# Redesigning a minibinder against a bacterial response regulator

A phenylalanine on a helix, flanked by leucines and glutamates and close to a proline-bearing loop, marks the binding site on this target, a DNA-binding response regulator from Alicyclobacillaceae. The binder is a helical miniprotein of 82 residues. All structures and binding outcomes here are computed, and none comes from an experiment.

Target sequence: MRVLLVEDEPGLIEFLTLELELQGVAVDVAPDGESGLALAREHPYDLLLVDIMLPGMNGIELCQAVRMFSNVPLIMLTARGSVADRVDGLNAGADDYLVKPFAIEELWARMRALRRRHEASSTTFRFGETTVQMDLHRVVYRGQDVDLTAREYDLLVYLLRHVNQTCSRNDLLERVWGFHTPGDTNVVDVYIGYLRQKLDPERKYIKTVRGQGYRLEVHDESP

Starting binder: PSAEERRYLRRYEEFVKLAEELAKKHGVKPNRARVEFMADLLGKGRLAPEGAYWFLLSRIQGASEEEREEILRKLEEIAAIQ

The two are predicted to dock like this:
Amino acid sequence: MRVLLVEDEPGLIEFLTLELELQGVAVDVAPDGESGLALAREHPYDLLLVDIMLPGMNGIELCQAVRMFSNVPLIMLTARGSVADRVDGLNAGADDYLVKPFAIEELWARMRALRRRHEASSTTFRFGETTVQMDLHRVVYRGQDVDLTAREYDLLVYLLRHVNQTCSRNDLLERVWGFHTPGDTNVVDVYIGYLRQKLDPERKYIKTVRGQGYRLEVHDESP
Amino acid sequence: PSAEERRYLRRYEEFVKLAEELAKKHGVKPNRARVEFMADLLGKGRLAPEGAYWFLLSRIQGASEEEREEILRKLEEIAAIQ
């Protein structure tokens, strides 16, 4: 699990980093809202921990900005839970809210619960005429089952878990083909082609981001 | 024992004592293994008093603002042991 901690208090940073790393969590730290937003935009995190009180862009503004491009699980950390602060956090799109000082066991339990809920709510994905049911390992296109190879399926699932985010060719090679895979990133391009042929022949959803990689784009098309 | 070893042991012992006193005061079961892990880091100078403060607060849930200030003050004194 890779977590972004957006927090400016050095003692709390040190404490949370120590405790989470004992659980095998990789922790990146941003000391303010602007650097937190930049990291959240540039890297696929599994969960965000965001203090409401940050220098510059505060934690509520950060959450709002992140929600423009990501549904990543997000817990707000706060020194005191005024009704206004809790309402603002919930309206900004936070998934949970935790008052400092908190038991580390409570934080860890909430982190795991959000991860389970996010994964469960993400078991069925839709884009265009495609439905993916991850719990059934099933892909349906235009009402018909589509057979994907294991690699095609793994690539599709990775893109769906990072929907509307650019995935670099190197990240795709590492995460889908595994660490130290022989060859170059050309295999990624070939398998994107296979997915497009089967699921997105009009290239409406699986986009090439020139010089960067690939992105599965799904936008709400309001009438 | 060297000055460094004596400093380590004094910091270690004072932190464990503080943690046990707070656990008794607040009716919390001590996690001895975790307390000793943090005491080792503090004794080695690899845990700041502010980090140890958040650890202790995470174990107790009812400290007043006055008690929290006293805890930090005590931790700063422990970290300053020569």

In the starting model, the binder's second helix lays F37 against target L22 and L41 against target L18, while its R34 forms a salt bridge with target E19. A binder loop passes target E14. The third helix brings W54, F55 and S58 around the phenylalanine, target F15, and pairs R59 with target E105.

Each trial edits the incumbent, the best design so far, and is compared with it. Edited positions always belong to the binder.

## Trial 1: W54Y

Binder W54 hydrogen-bonds to target E9 and packs against E9, G11, L12, F15, K100 and P101. Replacing it with tyrosine is predicted to weaken binding greatly, and the edit is dropped.

The variant has no reliable bound arrangement from which to read contacts. Tyrosine is also aromatic and can donate a hydrogen bond, but its ring is smaller and its donor lies elsewhere. It probably cannot span the target's helix and loop while also reaching E9.

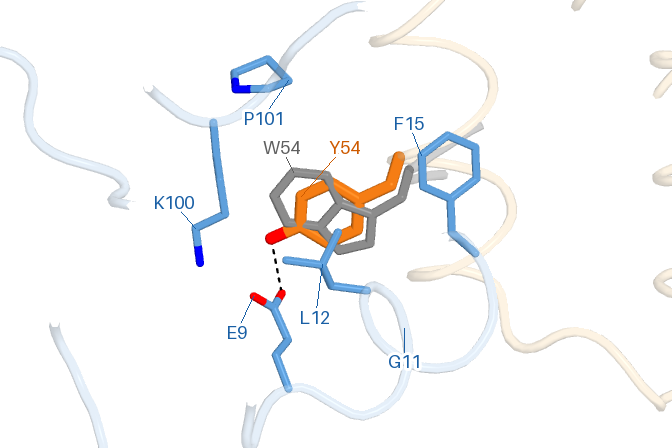
W54Y beside target E9, G11, L12, F15, K100 and P101, with the old side chain in gray, the new one in orange and target residues in blue. The close-ups each come from a single predicted structure, whose polar contacts are dashed; the discussion ignores those that don't recur across predictions.

## Trial 2: G51F

G51, in the third helix, lies just within reach of target G11, E14 and F15. With phenylalanine here, the design is predicted to bind far more weakly, so glycine stays.

No dependable complex emerges. A glycine with little contact can look like an invitation to add bulk, but here it likely lets two helices approach closely, leaving no room for a ring.

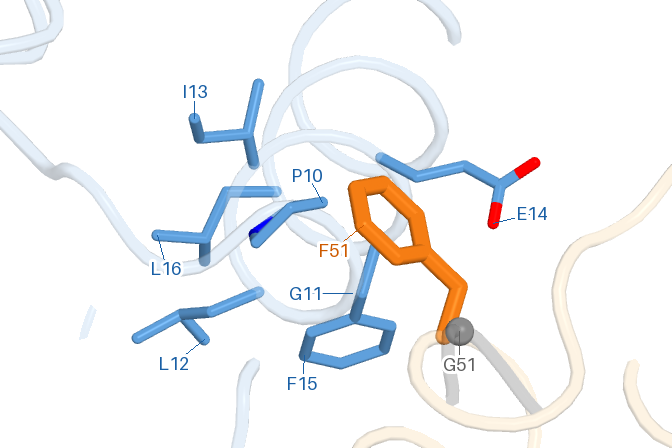
G51F laid onto the earlier design's pose, against the target stretch from P10 to L16.

## Trial 3: R46Y/L47I

Both edits fall in the binder loop, where R46 grazes target E14 and L47 packs against it. Together they are predicted to weaken binding sharply, and neither is kept.

The variant's placement on the target is uncertain. Losing a positive charge near E14 could matter, as could reshaping the leucine, but this pair cannot separate the two.

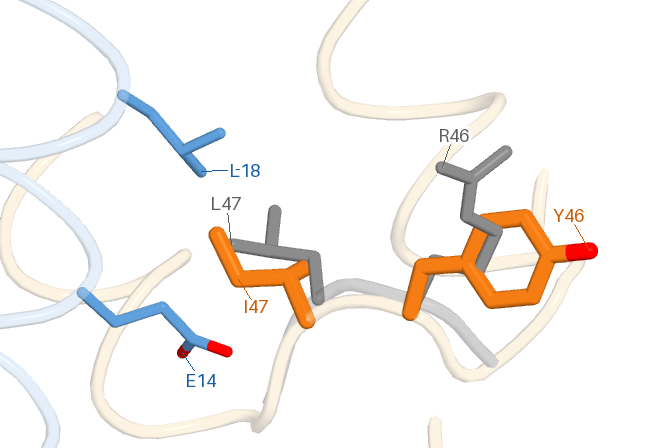
R46Y/L47I with target E14 and L18.

## Trial 4: S58V

The small side chain of S58 rests on target F15. A large loss of binding is predicted for valine, and the incumbent stands.

The model finds no convincing way to dock this variant. A hydrophobic group might seem a natural partner for phenylalanine, but valine branches right beside the backbone and may crowd a space that serine just fits.

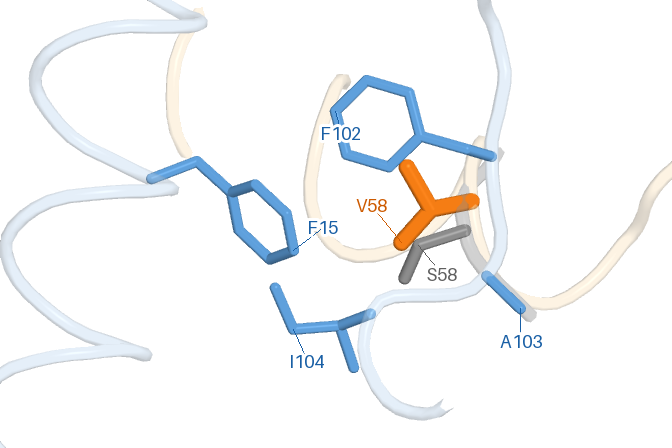
S58V among target F15, F102, A103 and I104.

## Trial 5: R46K

This edit exchanges the arginine at the fringe of target E14 for lysine. Predicted binding is essentially unchanged, and R46 remains.

Lysine makes the same glancing contact. Both side chains are long, flexible and positive, which seems sufficient at this peripheral position.

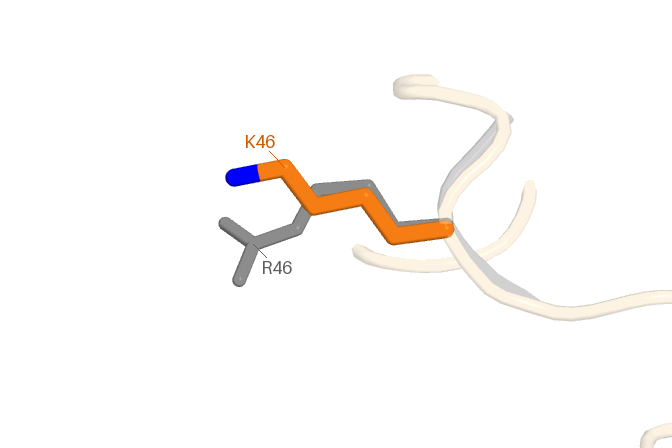
R46K, with no target residue near enough to be drawn.

## Trial 6: I60V

I60 sits in the loop after the third helix and has no lasting contact with the target. Shortening it to valine is predicted to strengthen binding, and the variant becomes the incumbent.

V60 does not engage the target either, but binder M38 now packs against target E19. A small adjustment within the binder may be responsible, although the contacts do not show how.

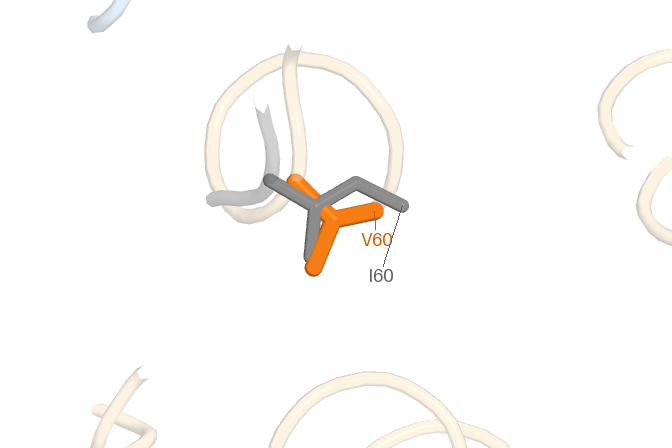
I60V, with no target residue close enough to appear.

## Trial 7: E50T/F55V

In the third helix, E50 brushes target G11 and F55 packs against target F15. The double variant is predicted to bind much more weakly and is set aside.

It has no well-defined position on the target. Removing an aromatic partner of F15 is a plausible cause, and both new residues are β-branched, a shape that helices tolerate poorly. Neither edit is tested alone.

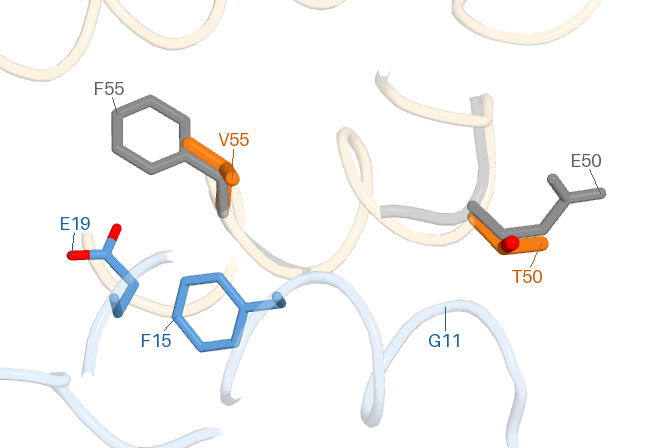
E50T/F55V with target G11, F15 and E19.

## Trial 8: L41Y/R68E

In the incumbent, L41 packs against target L18, and R68, in the fourth helix, lies against target P101. The combination is predicted to weaken binding, so both original residues stay.

Y41 still meets L18, while E68 leaves P101 and forms a salt bridge with target R80. The lost proline contact or a poorer fit of the bulky tyrosine could account for the result. Either way, a new salt bridge does not guarantee a better design.

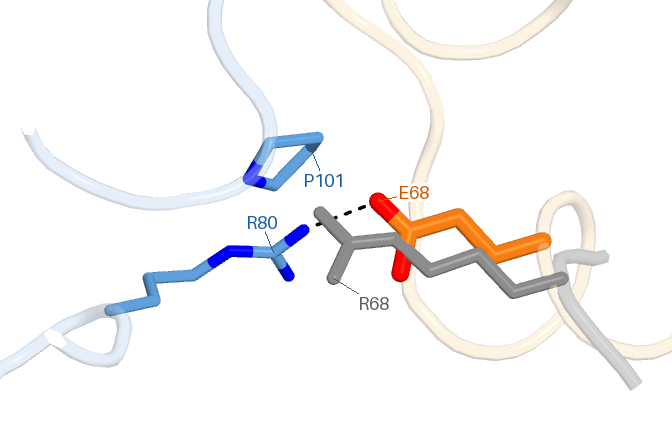
R68E with target R80 and P101.

## Trial 9: E50K/L57M

These edits reverse the charge at E50, on the edge of target G11, and replace L57, which packs on target P101. Binding is predicted to weaken severely, and the pair is discarded.

No trustworthy complex is available to inspect. Flexible methionine may cover the proline less well than leucine, or lysine may be unfavorable near the start of a helix. Their contributions cannot be told apart.

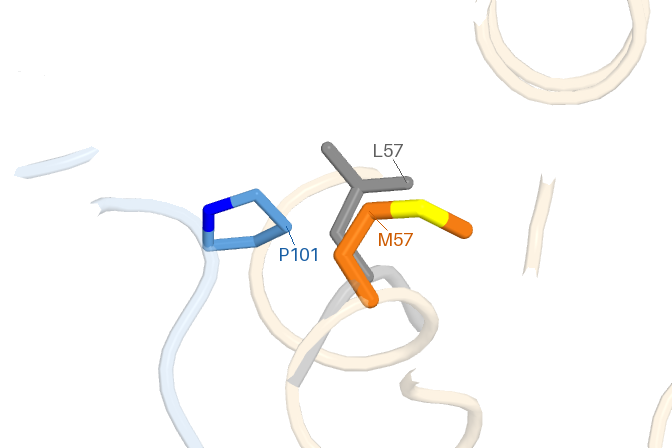
L57M next to target P101.

## Trial 10: E50S

Here E50, with its marginal contact to target G11, alone becomes serine. The design is predicted to bind about as well as before, and the edit is not adopted.

S50 skims G11 just as glutamate does, so neither length nor negative charge seems essential. This points some suspicion toward F55V and L57M in the earlier pairs, though threonine and lysine need not behave like serine.

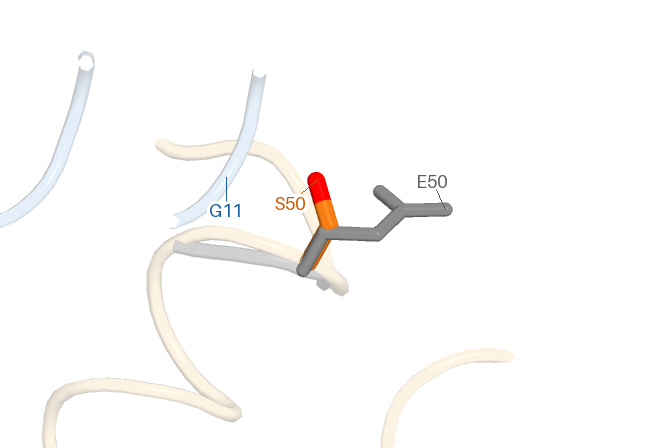
E50S near target G11.

## Trial 11: L47I

L47, which packs against target E14, now changes to isoleucine by itself. This variant is predicted to bind more weakly, and leucine is retained.

I47 still touches E14, but the packing between binder M38 and target E19 disappears. Moving the branch point toward the backbone may shift the loop and the adjoining helix. The edit may therefore have contributed to the larger predicted loss with R46Y/L47I.

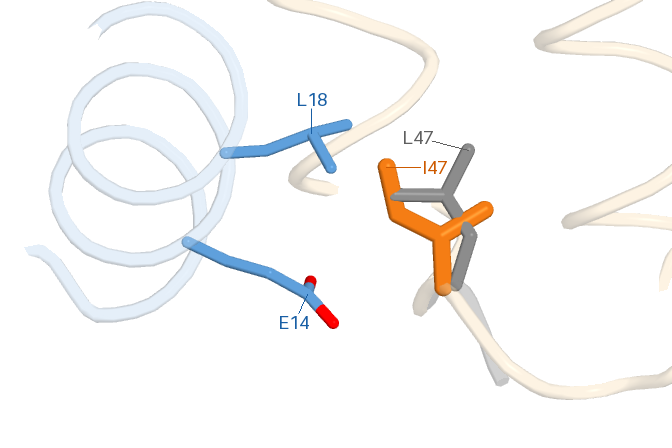
L47I with target E14 and L18.

## Trial 12: L57H

Histidine replaces the leucine that lies against target P101. The edit is predicted to weaken binding drastically and is not carried forward.

The variant fails to settle into a credible complex. A flat, polar ring is probably a poor substitute for leucine on the nonpolar face of proline. Together with the pair containing L57M, this suggests that shape matters here as well as hydrophobicity.

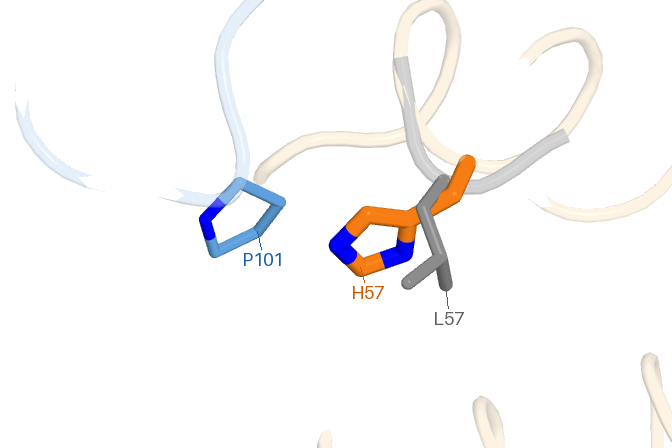
L57H against target P101.

## Trial 13: W54Y

The tyrosine edit returns, now in the design carrying V60, where W54 still hydrogen-bonds to target E9 and packs between the target's helix and loop. Once again, far weaker binding is predicted, and tryptophan stays.

The bound arrangement is again unresolved. The same result in both backgrounds supports a need for the indole's size and geometry.

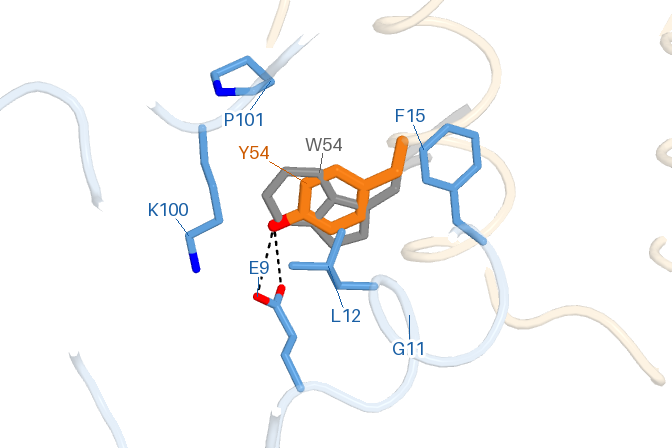
W54Y amid target E9, G11, L12, F15, K100 and P101.

## Trial 14: A48S/E76K

A48, in the binder loop, makes a backbone hydrogen bond to target E14, while E76, in the fourth helix, has no persistent target contact. The double variant is predicted to bind more tightly and takes over as the incumbent, carrying V60 with it.

S48 keeps the backbone bond and adds a side-chain hydrogen bond to E14. K76 stays clear of the target, and the packing of binder M38 on target E19 is lost. The hydroxyl is an attractive explanation, but lysine could help through overall charge near this acidic site, so the credit belongs to the pair.

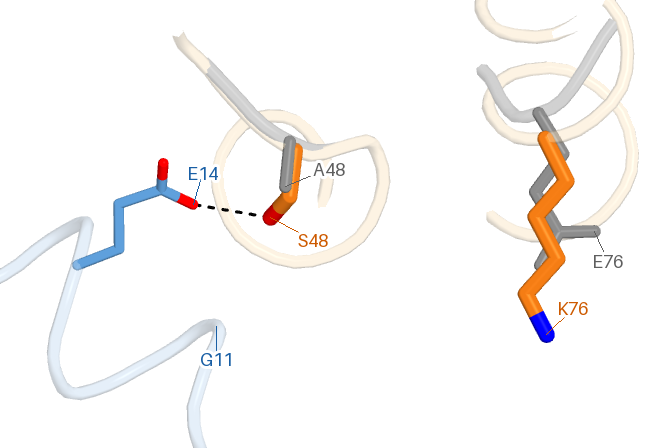
A48S/E76K, shown with target G11 and E14.

## Trial 15: E50S

Serine is tried again in place of E50, which still only skirts target G11. The edit makes no appreciable difference to predicted binding, and the incumbent keeps its glutamate.

The faint contact with G11 persists, consistent with a position that contributes little directly.

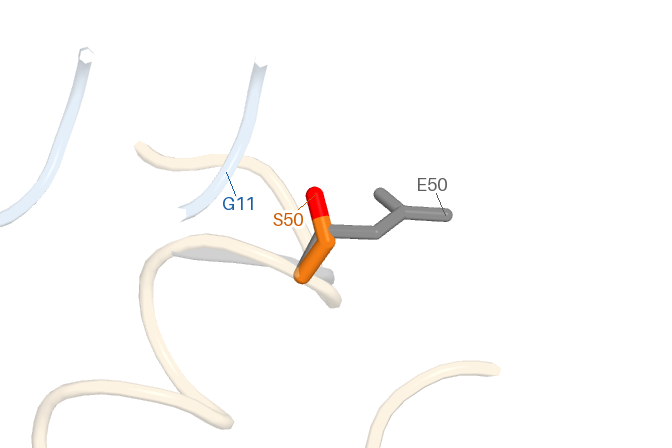
E50S alongside target G11.

## Trial 16: R46K

R46, still at the margin of target E14, is changed to lysine in the design that now carries S48. Predicted binding stays level, so arginine is left in place.

K46 likewise only grazes E14. The two basic residues appear interchangeable even with the new hydrogen bond nearby.

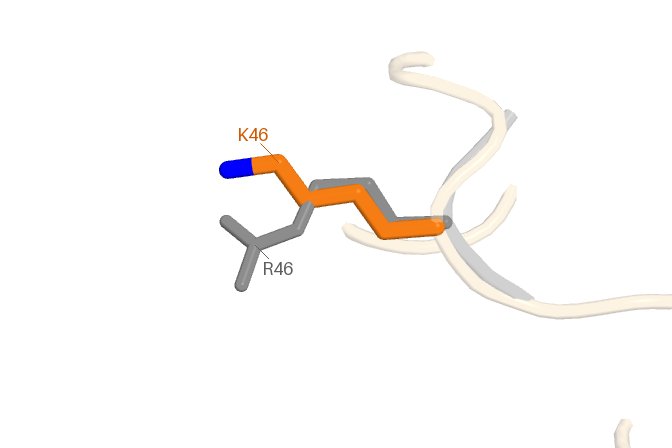
R46K, with no target residue within drawing range.

## Trial 17: M38Y

M38, in the second helix, makes only light contact with target E19 in the incumbent. Tyrosine at this position is predicted to strengthen binding, and the edit is kept.

Y38 packs against target F15, L18 and E19 and hydrogen-bonds to E19. Its ring likely covers hydrophobic surface that methionine leaves open, while its hydroxyl suits the neighboring carboxylate. Unlike position 51, this position appears to have room for an aromatic group.

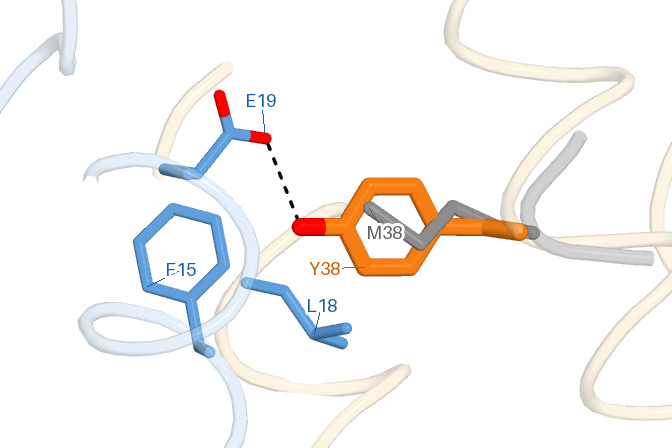
M38Y with target F15, L18 and E19.

## The resulting design

The best design carries M38Y/A48S/I60V/E76K. It is predicted to bind much more tightly than the starting binder, with a well-defined modelled interface.

Final binder: PSAEERRYLRRYEEFVKLAEELAKKHGVKPNRARVEFYADLLGKGRLSPEGAYWFLLSRVQGASEEEREEILRKLKEIAAIQ

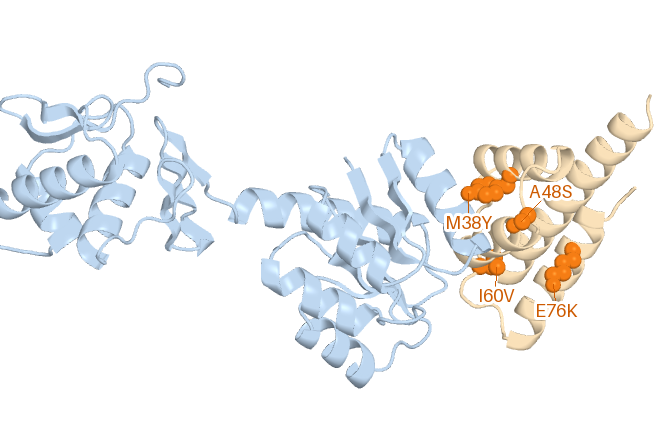
The final complex, with the target in pale blue, the binder in pale orange and the side chains that differ from the start as orange spheres.

## What this target wants from a binder

The predictions favor a close fit around target F15. Binder W54 reaches from that helix to the target's P101 loop and hydrogen-bonds to E9, while F55 and Y38 add aromatic packing on F15. Positions 51 and 58 do best small, as glycine and serine. On either side, binder F37 and L41 cover target L22 and L18, and binder L57, Q61 and R68 lie against target P101, with Q61 also reaching F102 and A103.

The target's glutamates are met by hydrogen-bond donors and positive charges: S48 at E14, Y38 and R34 at E19, and R59 at E105. Binder position 47 favors leucine over isoleucine, whereas the peripheral positions 46 and 50 tolerate lysine and serine, respectively. Away from the interface, valine is favored at 60, and K76 is supported only together with S48.

The predictions argue against tyrosine at 54, added bulk at 51 or 58, and histidine at 57. Changes at 41, 55 and 68 fare poorly too, though only in combinations. They favor extra bulk where there appears to be room for it, with a polar tip that can meet a target glutamate.